Biochemist: The target is a META domain-containing protein from Alphaproteobacteria: MQEGEWKVVSLGGQNVVTGSPATLLFSEDGQVSGNASCNRLVASYTVRGSEISITPGGTTMMMCPPELMEQEQKMMGLLQAVDTYRIDESGALVLGREAGKQIIARR

The starting binder is a nanobody, numbered sequentially along its chain: QVQLQESGGGLVEAGGSLRLSCLGSGLAFELMPMGWFRQAPGKEREFVASINLRSGITNYADSVKGRFTISRDNAKNTVYLQMSSLKPEDTAVYYCAGKTRRLRVVWGQGTQVTVSS

Predicted complex (target, then binder):
């Protein structure tokens, strides 16, 4: 999970918009950072086994095209609710237990 | 809690000018990045202009650069869009928007701008 930048491909069962800049990077020091679709984000995370908890830190504050702002609201909401993680057989990062509330990312 | 209301729309001839206003209510107005968006019939809503928390950094869509100016007056809780050299393709409903600290977007109800040839 902690090596390399993850490109977000799906949010809550829907593909990201074409050309989406959404990314996540999990550092060894317990920080997650990335592009939340419109703004940069920073947060802290803890992991115990397959359980993960993400605590929001901060974001930049800018306006973007409407589709990116809508995606951002969805991504931030899902990140706040993430409770588990796994790497699936294809090598994808799957955040969240419930299929309709997952973040799926690739590197 | 933040509510936005646009005004100043109307019918104007090509080449003319129009000034839109967006009046905000709520305690956090001066802390919000603000923007103008527009939606023409049959098209998706598109970005027009934005202005950051303090009257400094602005951004414009390429289609309006040099013709439109966004500004804000925090004492009056108002954001403006000064439009000049208007073209028929500028015809749209214009929306004011602000972004909260939780990145939720607050939209106004819109004001119609119609540019006749």
């Amino acid at each position: 999970m902690q090596e390399g930048e993850w490109k977000v491909v799906s949010l809550g069962g829907q593909n990201v918009v074409t050309g989406s800049p959404a990314t996540l990077l999990f550092s060894e020091d317990g920080q997650v950072s990335g592009n939340a679709s419109c703004n940069r984000l920073v947060a802290s995370y803890t992991v115990r086994g397959s359980e993960i908890s993400i605590t929001p830190g901060g974001t930049t504050m800018m306006m973007c095209p409407p589709e990116l702002m809508e995606q951002e609201q969805k991504m931030m909401g899902l990140l706040q609710a993430v409770d588990t993680y796994r790497i699936d057989e294809s090598g994808a990062l799957v955040l969240g237990r419930e299929a309709g509330k997952q973040i799926i990312a690739r590197r | 809690q933040v509510q936005l209301q646009e005004s100043g729309g109307g019918l104007v001839e090509a080449g003319g000018s129009l000034r839109l206003s967006c009046l905000g209510s709520g305690l956090a107005f001066e802390l919000m990045p603000m923007g103008w968006f527009r939606q023409a019939p049959g098209k998706e809503r598109e970005f027009v202009a934005s202005i950051n928390l303090r009257s400094g950094i602005t951004n414009y869509a390429d289609s309006v650069k040099g013709r439109f100016t966004i500004s804000r007056d925090n004492a009056k809780n108002t954001v403006y869009l000064q439009m000049s050299s208007l073209k028929p393709e500028d015809t749209a409903v214009y929306y004011c928007a602000g972004k909260t600290r939780r990145l939720r977007v607050v939209w106004g109800q819109g004001t119609q701008v119609t540019v006749s040839s």

Structural biologist: All structures and binding outcomes here are computed predictions, not measurements.

Biochemist: Does L103G, in the binder's CDR3, hurt or help binding?

Structural biologist: It hurts predicted binding badly. Leu103 lies against the target's Asn39, Thr59 and Glu72, where a loop, a strand and a helix meet. Glycine leaves no reliable bound arrangement, probably because it empties that junction and loosens CDR3.

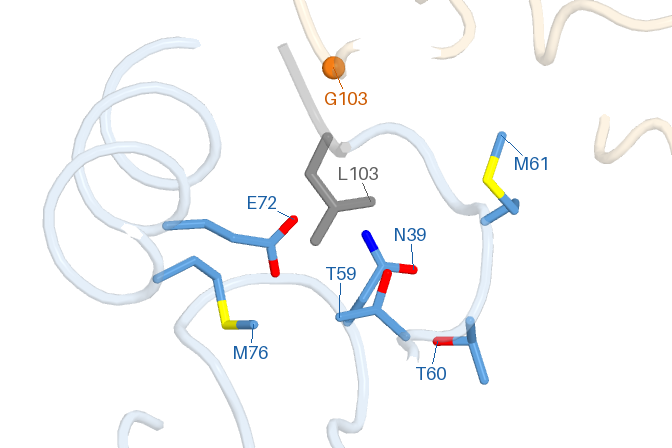
L103G is shown near the target's Asn39, Thr59 and Glu72, with the old residue gray, the new one orange and target residues blue. The close-ups each come from a single predicted structure, whose polar contacts are dashed; the text goes by what most predictions agree on, which may be fewer bonds.

Biochemist: Does L103H raise binding?

Structural biologist: It does in the prediction, and this mutant becomes the parent. Histidine keeps leucine's contacts, reaches the target's Met61 and hydrogen-bonds to its Thr59 and Glu72. A polar ring seems to suit this partly polar site. Elsewhere, binder Lys99 gains contact with target Met61 but loses its hydrogen bond to the Met62 backbone, and binder Trp107 leaves target Met69.

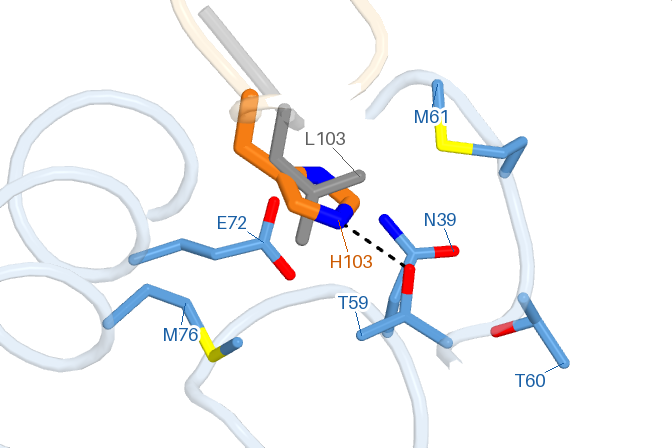
L103H is shown with the target's Asn39, Thr59, Met61 and Glu72.

Biochemist: Does H103T weaken or strengthen the association?

Structural biologist: It greatly weakens the modelled association. Where histidine spans the junction, threonine gives no dependable placement of the binder. It can hydrogen-bond too, but is probably too short to bridge the same residues.

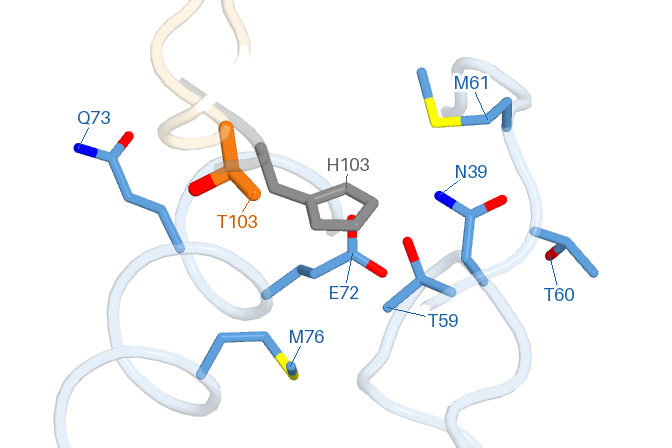
H103T appears beside the target's Asn39, Thr59, Met61 and Glu72.

Biochemist: Does R101M, also in CDR3, cost us any binding?

Structural biologist: No cost; predicted binding holds. Arginine and methionine both merely graze the target's Met61, so the charge seems to matter little. With nothing gained, the parent keeps Arg101.

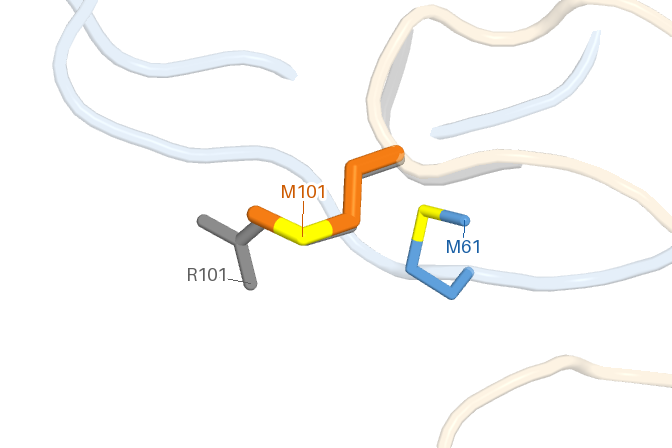
R101M is shown with the target's Met61.

Biochemist: If F29S goes into CDR1, is the complex more or less stable?

Structural biologist: Far more stable, as computed, making this the new parent. Neither side chain touches the target consistently, so the effect is presumably indirect, perhaps a resettling of CDR1. The binder's Met32 and Arg101 now rest on target Met61. Binder Lys99 recovers its hydrogen bond to the target's Met62 backbone, while giving up packing against Met61 and Met63.

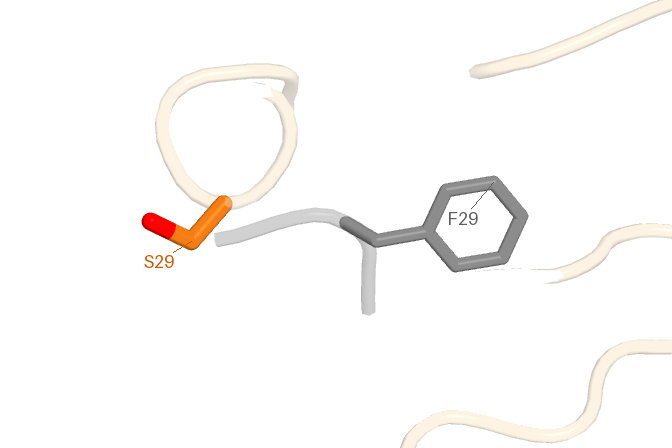
F29S is shown with no target residue near enough to draw.

Biochemist: Does G35T, in CDR1, hold the target more firmly than the parent does?

Structural biologist: No, far less firmly, by prediction. Gly35 sits just at the edge of the target's Met63, and with threonine no convincing complex emerges. A branched side chain may crowd the space that methionine needs.

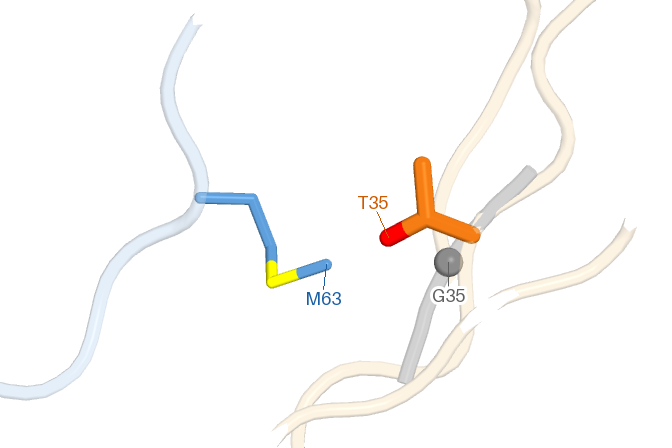
G35T appears beside the target's Met63.

Biochemist: With Ser29 now in the parent, does R101M hurt or help?

Structural biologist: Neither, in the prediction. Arg101 now leans on the target's Met61, whereas methionine only brushes it. Binder Lys99 picks up contact with that same residue, which may compensate. Arg101 stays.

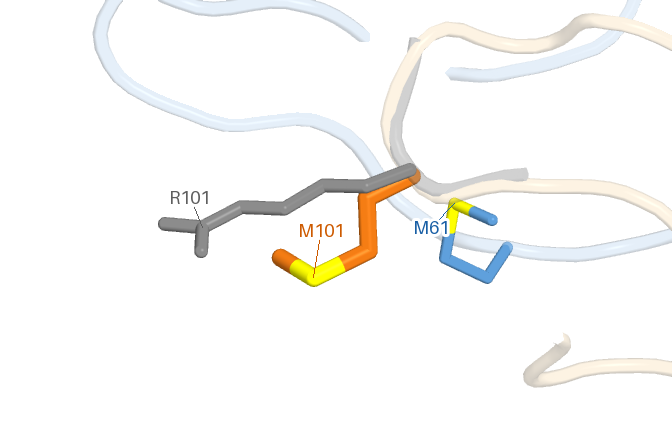
R101M is drawn next to the target's Met61.

Biochemist: Does H103Y raise binding?

Structural biologist: It doesn't; it lowers predicted binding sharply. Tyrosine still touches the target's Thr59 and Glu72, but without histidine's hydrogen bonds, and trades Asn39 and Met61 for the helical Gln73 and Met76. The binder's Arg45, Arg101 and Arg104 also lose the target's Pro66, Met61 and Gln73, respectively, suggesting that the larger ring displaces the binder.

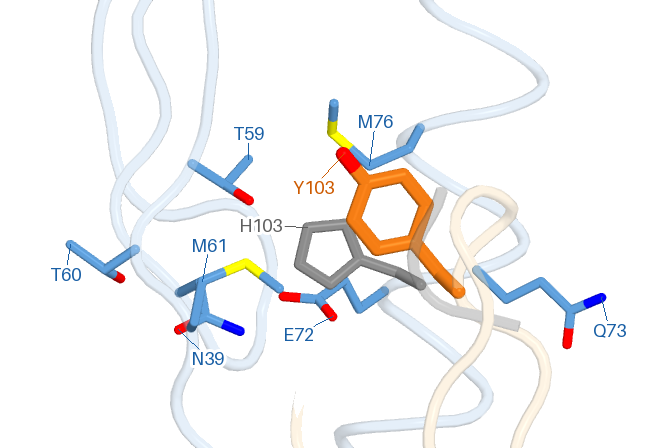
H103Y is shown among the target's Asn39, Thr59, Met61, Glu72, Gln73 and Met76.

Biochemist: Does K99R, in CDR3, weaken or strengthen the association?

Structural biologist: It is predicted to weaken it severely. Arginine keeps the salt bridge to the target's Glu72 and the contact with Met69, and adds Met63, but loses the hydrogen bond to the Met62 backbone. Binder His103 also slips off target Asn39 and Met61, and binder Arg101 off Met61. Positive charge alone appears insufficient; arginine's broad tip may fit poorly.

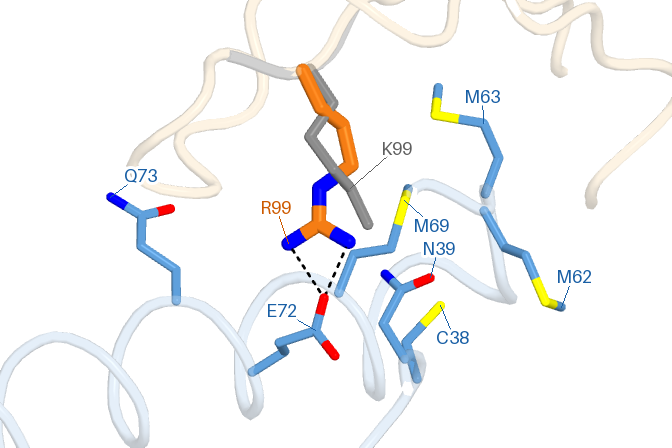
K99R appears with the target's Met62, Met63, Met69 and Glu72.

Biochemist: Does T100Y, next along CDR3, cost us anything?

Structural biologist: Yes, much of the predicted binding is lost. Thr100 only skims the target's Met61, and tyrosine finds no lasting partner. Binder His103 loses its contact with target Asn39 and its hydrogen bond to Thr59, while binder Arg101 leaves target Met61. Threonine may help shape the loop that presents those neighbours.

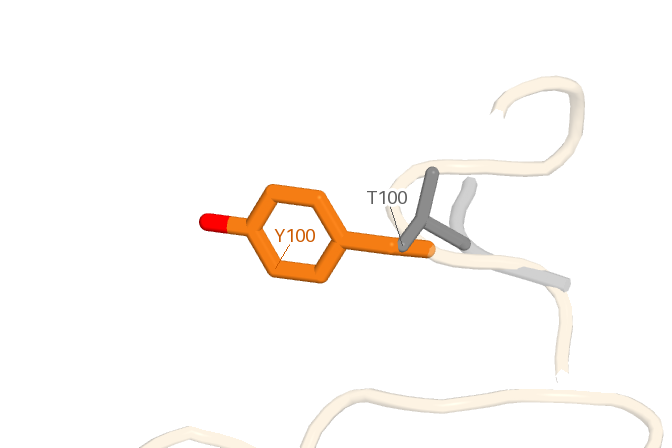
T100Y is shown without target residues, none being close enough.

Biochemist: With P33I in CDR1, is the complex more or less stable?

Structural biologist: More stable, as modelled, and this mutant becomes the parent. Proline touches Met61 and Met63 in the target's loop; isoleucine keeps both and adds Met62, plausibly covering this greasy stretch better. The backbone of binder Val105 also gains a hydrogen bond to target Gln73, although binder Lys99 and Arg101 let go of target Met69 and Met61, respectively.

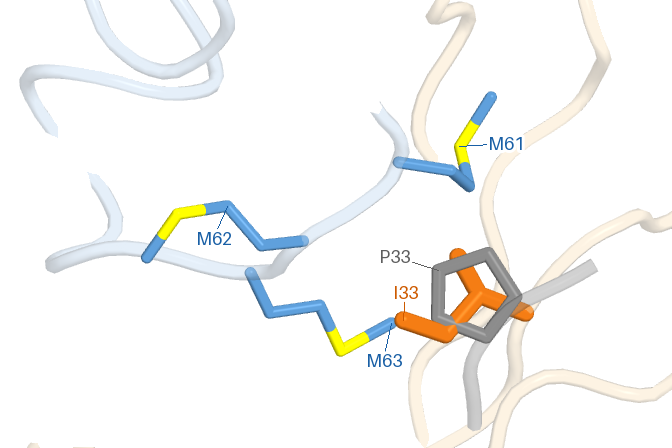
P33I is shown against the target's Met61, Met62 and Met63.

Biochemist: Does V105F, in CDR3, leave the target more firmly bound than the parent does?

Structural biologist: No, less firmly, according to the prediction. Both residues lie against the target's Met69 and hydrogen-bond through their backbone to its Gln73, so the contacts don't explain the drop.

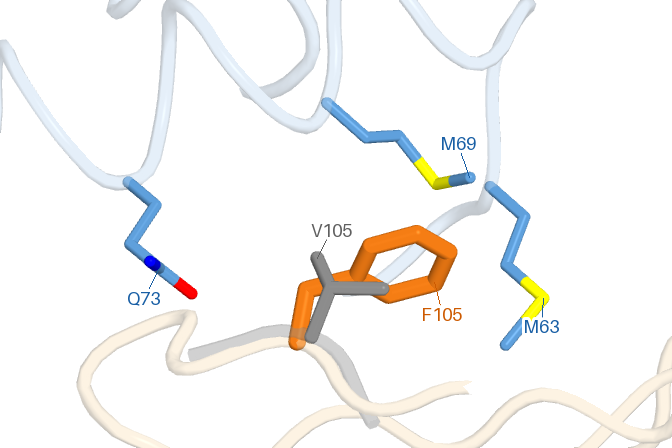
V105F appears near the target's Met63, Met69 and Gln73.

Biochemist: Does going back to leucine with H103L hurt or help?

Structural biologist: Neither; computed binding is about level. Leucine lacks the hydrogen bonds but covers the same target residues that histidine does in this parent: Asn39, Thr59, Met61, Glu72 and Met76. Binder Lys99 also regains target Met69. Histidine's earlier advantage seems to depend on the surrounding sequence, with good packing now enough. The parent retains His103.

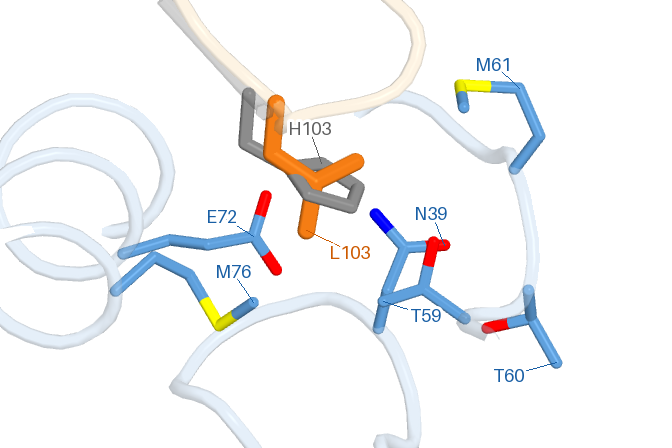
H103L is shown among the target's Asn39, Thr59, Met61, Glu72 and Met76.

Biochemist: Does R104N, in CDR3, raise binding?

Structural biologist: It doesn't; predicted binding is flat. Asparagine rests against the target's helical Gln73 as arginine does, so that contact apparently needs neither length nor charge. Arg104 stays.

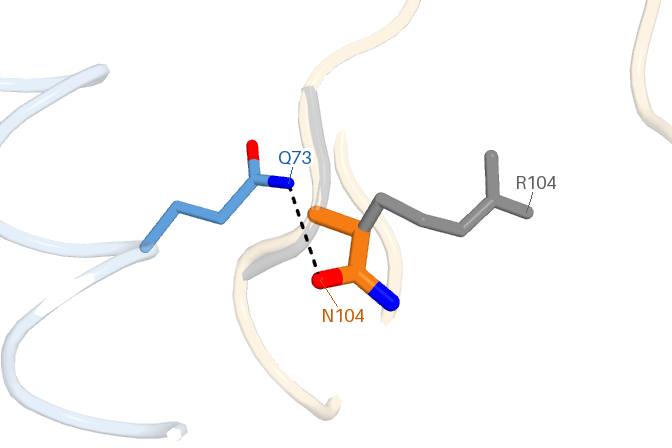
R104N is drawn beside the target's Gln73.

Biochemist: Does N52L, in CDR2, weaken or strengthen the association?

Structural biologist: It is expected to do neither. Leucine settles against the target's Met61, which asparagine hardly reaches. The added hydrophobic contact brings no evident benefit, and the edit isn't kept.

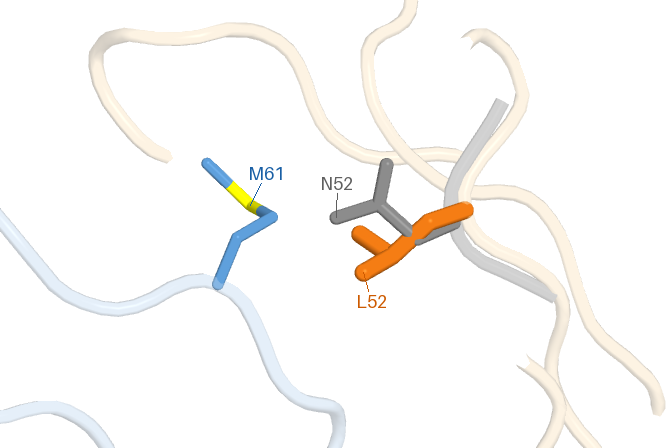
N52L appears with the target's Met61.

Biochemist: Does K99H cost us any binding?

Structural biologist: Yes, the predicted loss is large. Histidine still touches the target's Met61, but the bond to the Met62 backbone disappears and the salt bridge with Glu72 becomes a hydrogen bond. Binder Arg104 also leaves target Gln73. Shorter and mostly uncharged, histidine probably cannot link the target's loop and helix as lysine does.

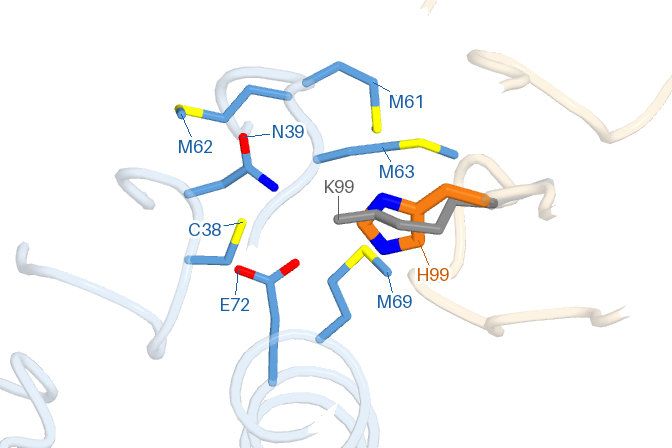
K99H is shown near the target's Met61, Met62 and Glu72.

Biochemist: Which design comes out best overall?

Structural biologist: The one carrying F29S+P33I+L103H, predicted to bind far better than the start: QVQLQESGGGLVEAGGSLRLSCLGSGLASELMIMGWFRQAPGKEREFVASINLRSGITNYADSVKGRFTISRDNAKNTVYLQMSSLKPEDTAVYYCAGKTRRHRVVWGQGTQVTVSS

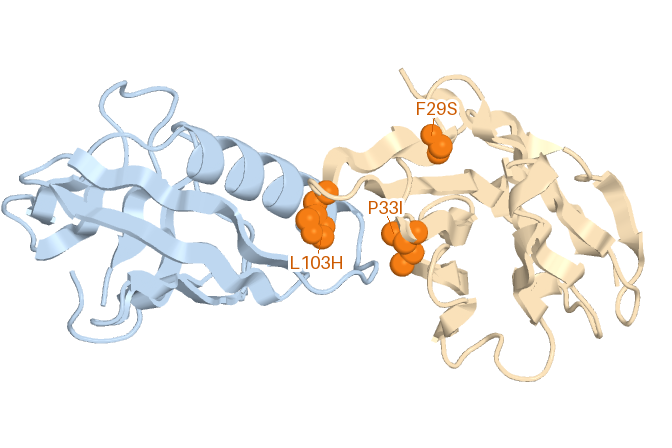
The whole final complex has the target in pale blue and the binder in pale orange, with side chains changed by F29S+P33I+L103H as orange spheres.

Biochemist: So what does this target want from a binder?

Structural biologist: The predictions favor largely hydrophobic cover for its methionine-rich surface. The binder's Met32, Ile33, Phe37, Phe47 and Ser50 meet the target's Met61 to Met63 loop, while binder Phe37, Arg45, Val105 and Trp107 meet the target helix at Pro66 and Met69. Several of these are untested by edits, but isoleucine beats proline at 33.

They also favor lysine at binder position 99, joining the target's Met62 backbone to Glu72, and a medium-sized side chain at 103: histidine or, in the final setting, leucine. Away from the interface, serine is strongly preferred to phenylalanine at 29. Binder positions 52, 101 and 104 tolerate the replacements tried.

For predicted binding, avoid glycine, threonine or tyrosine at 103, arginine or histidine at 99, and the extra bulk of threonine at 35, tyrosine at 100 or phenylalanine at 105.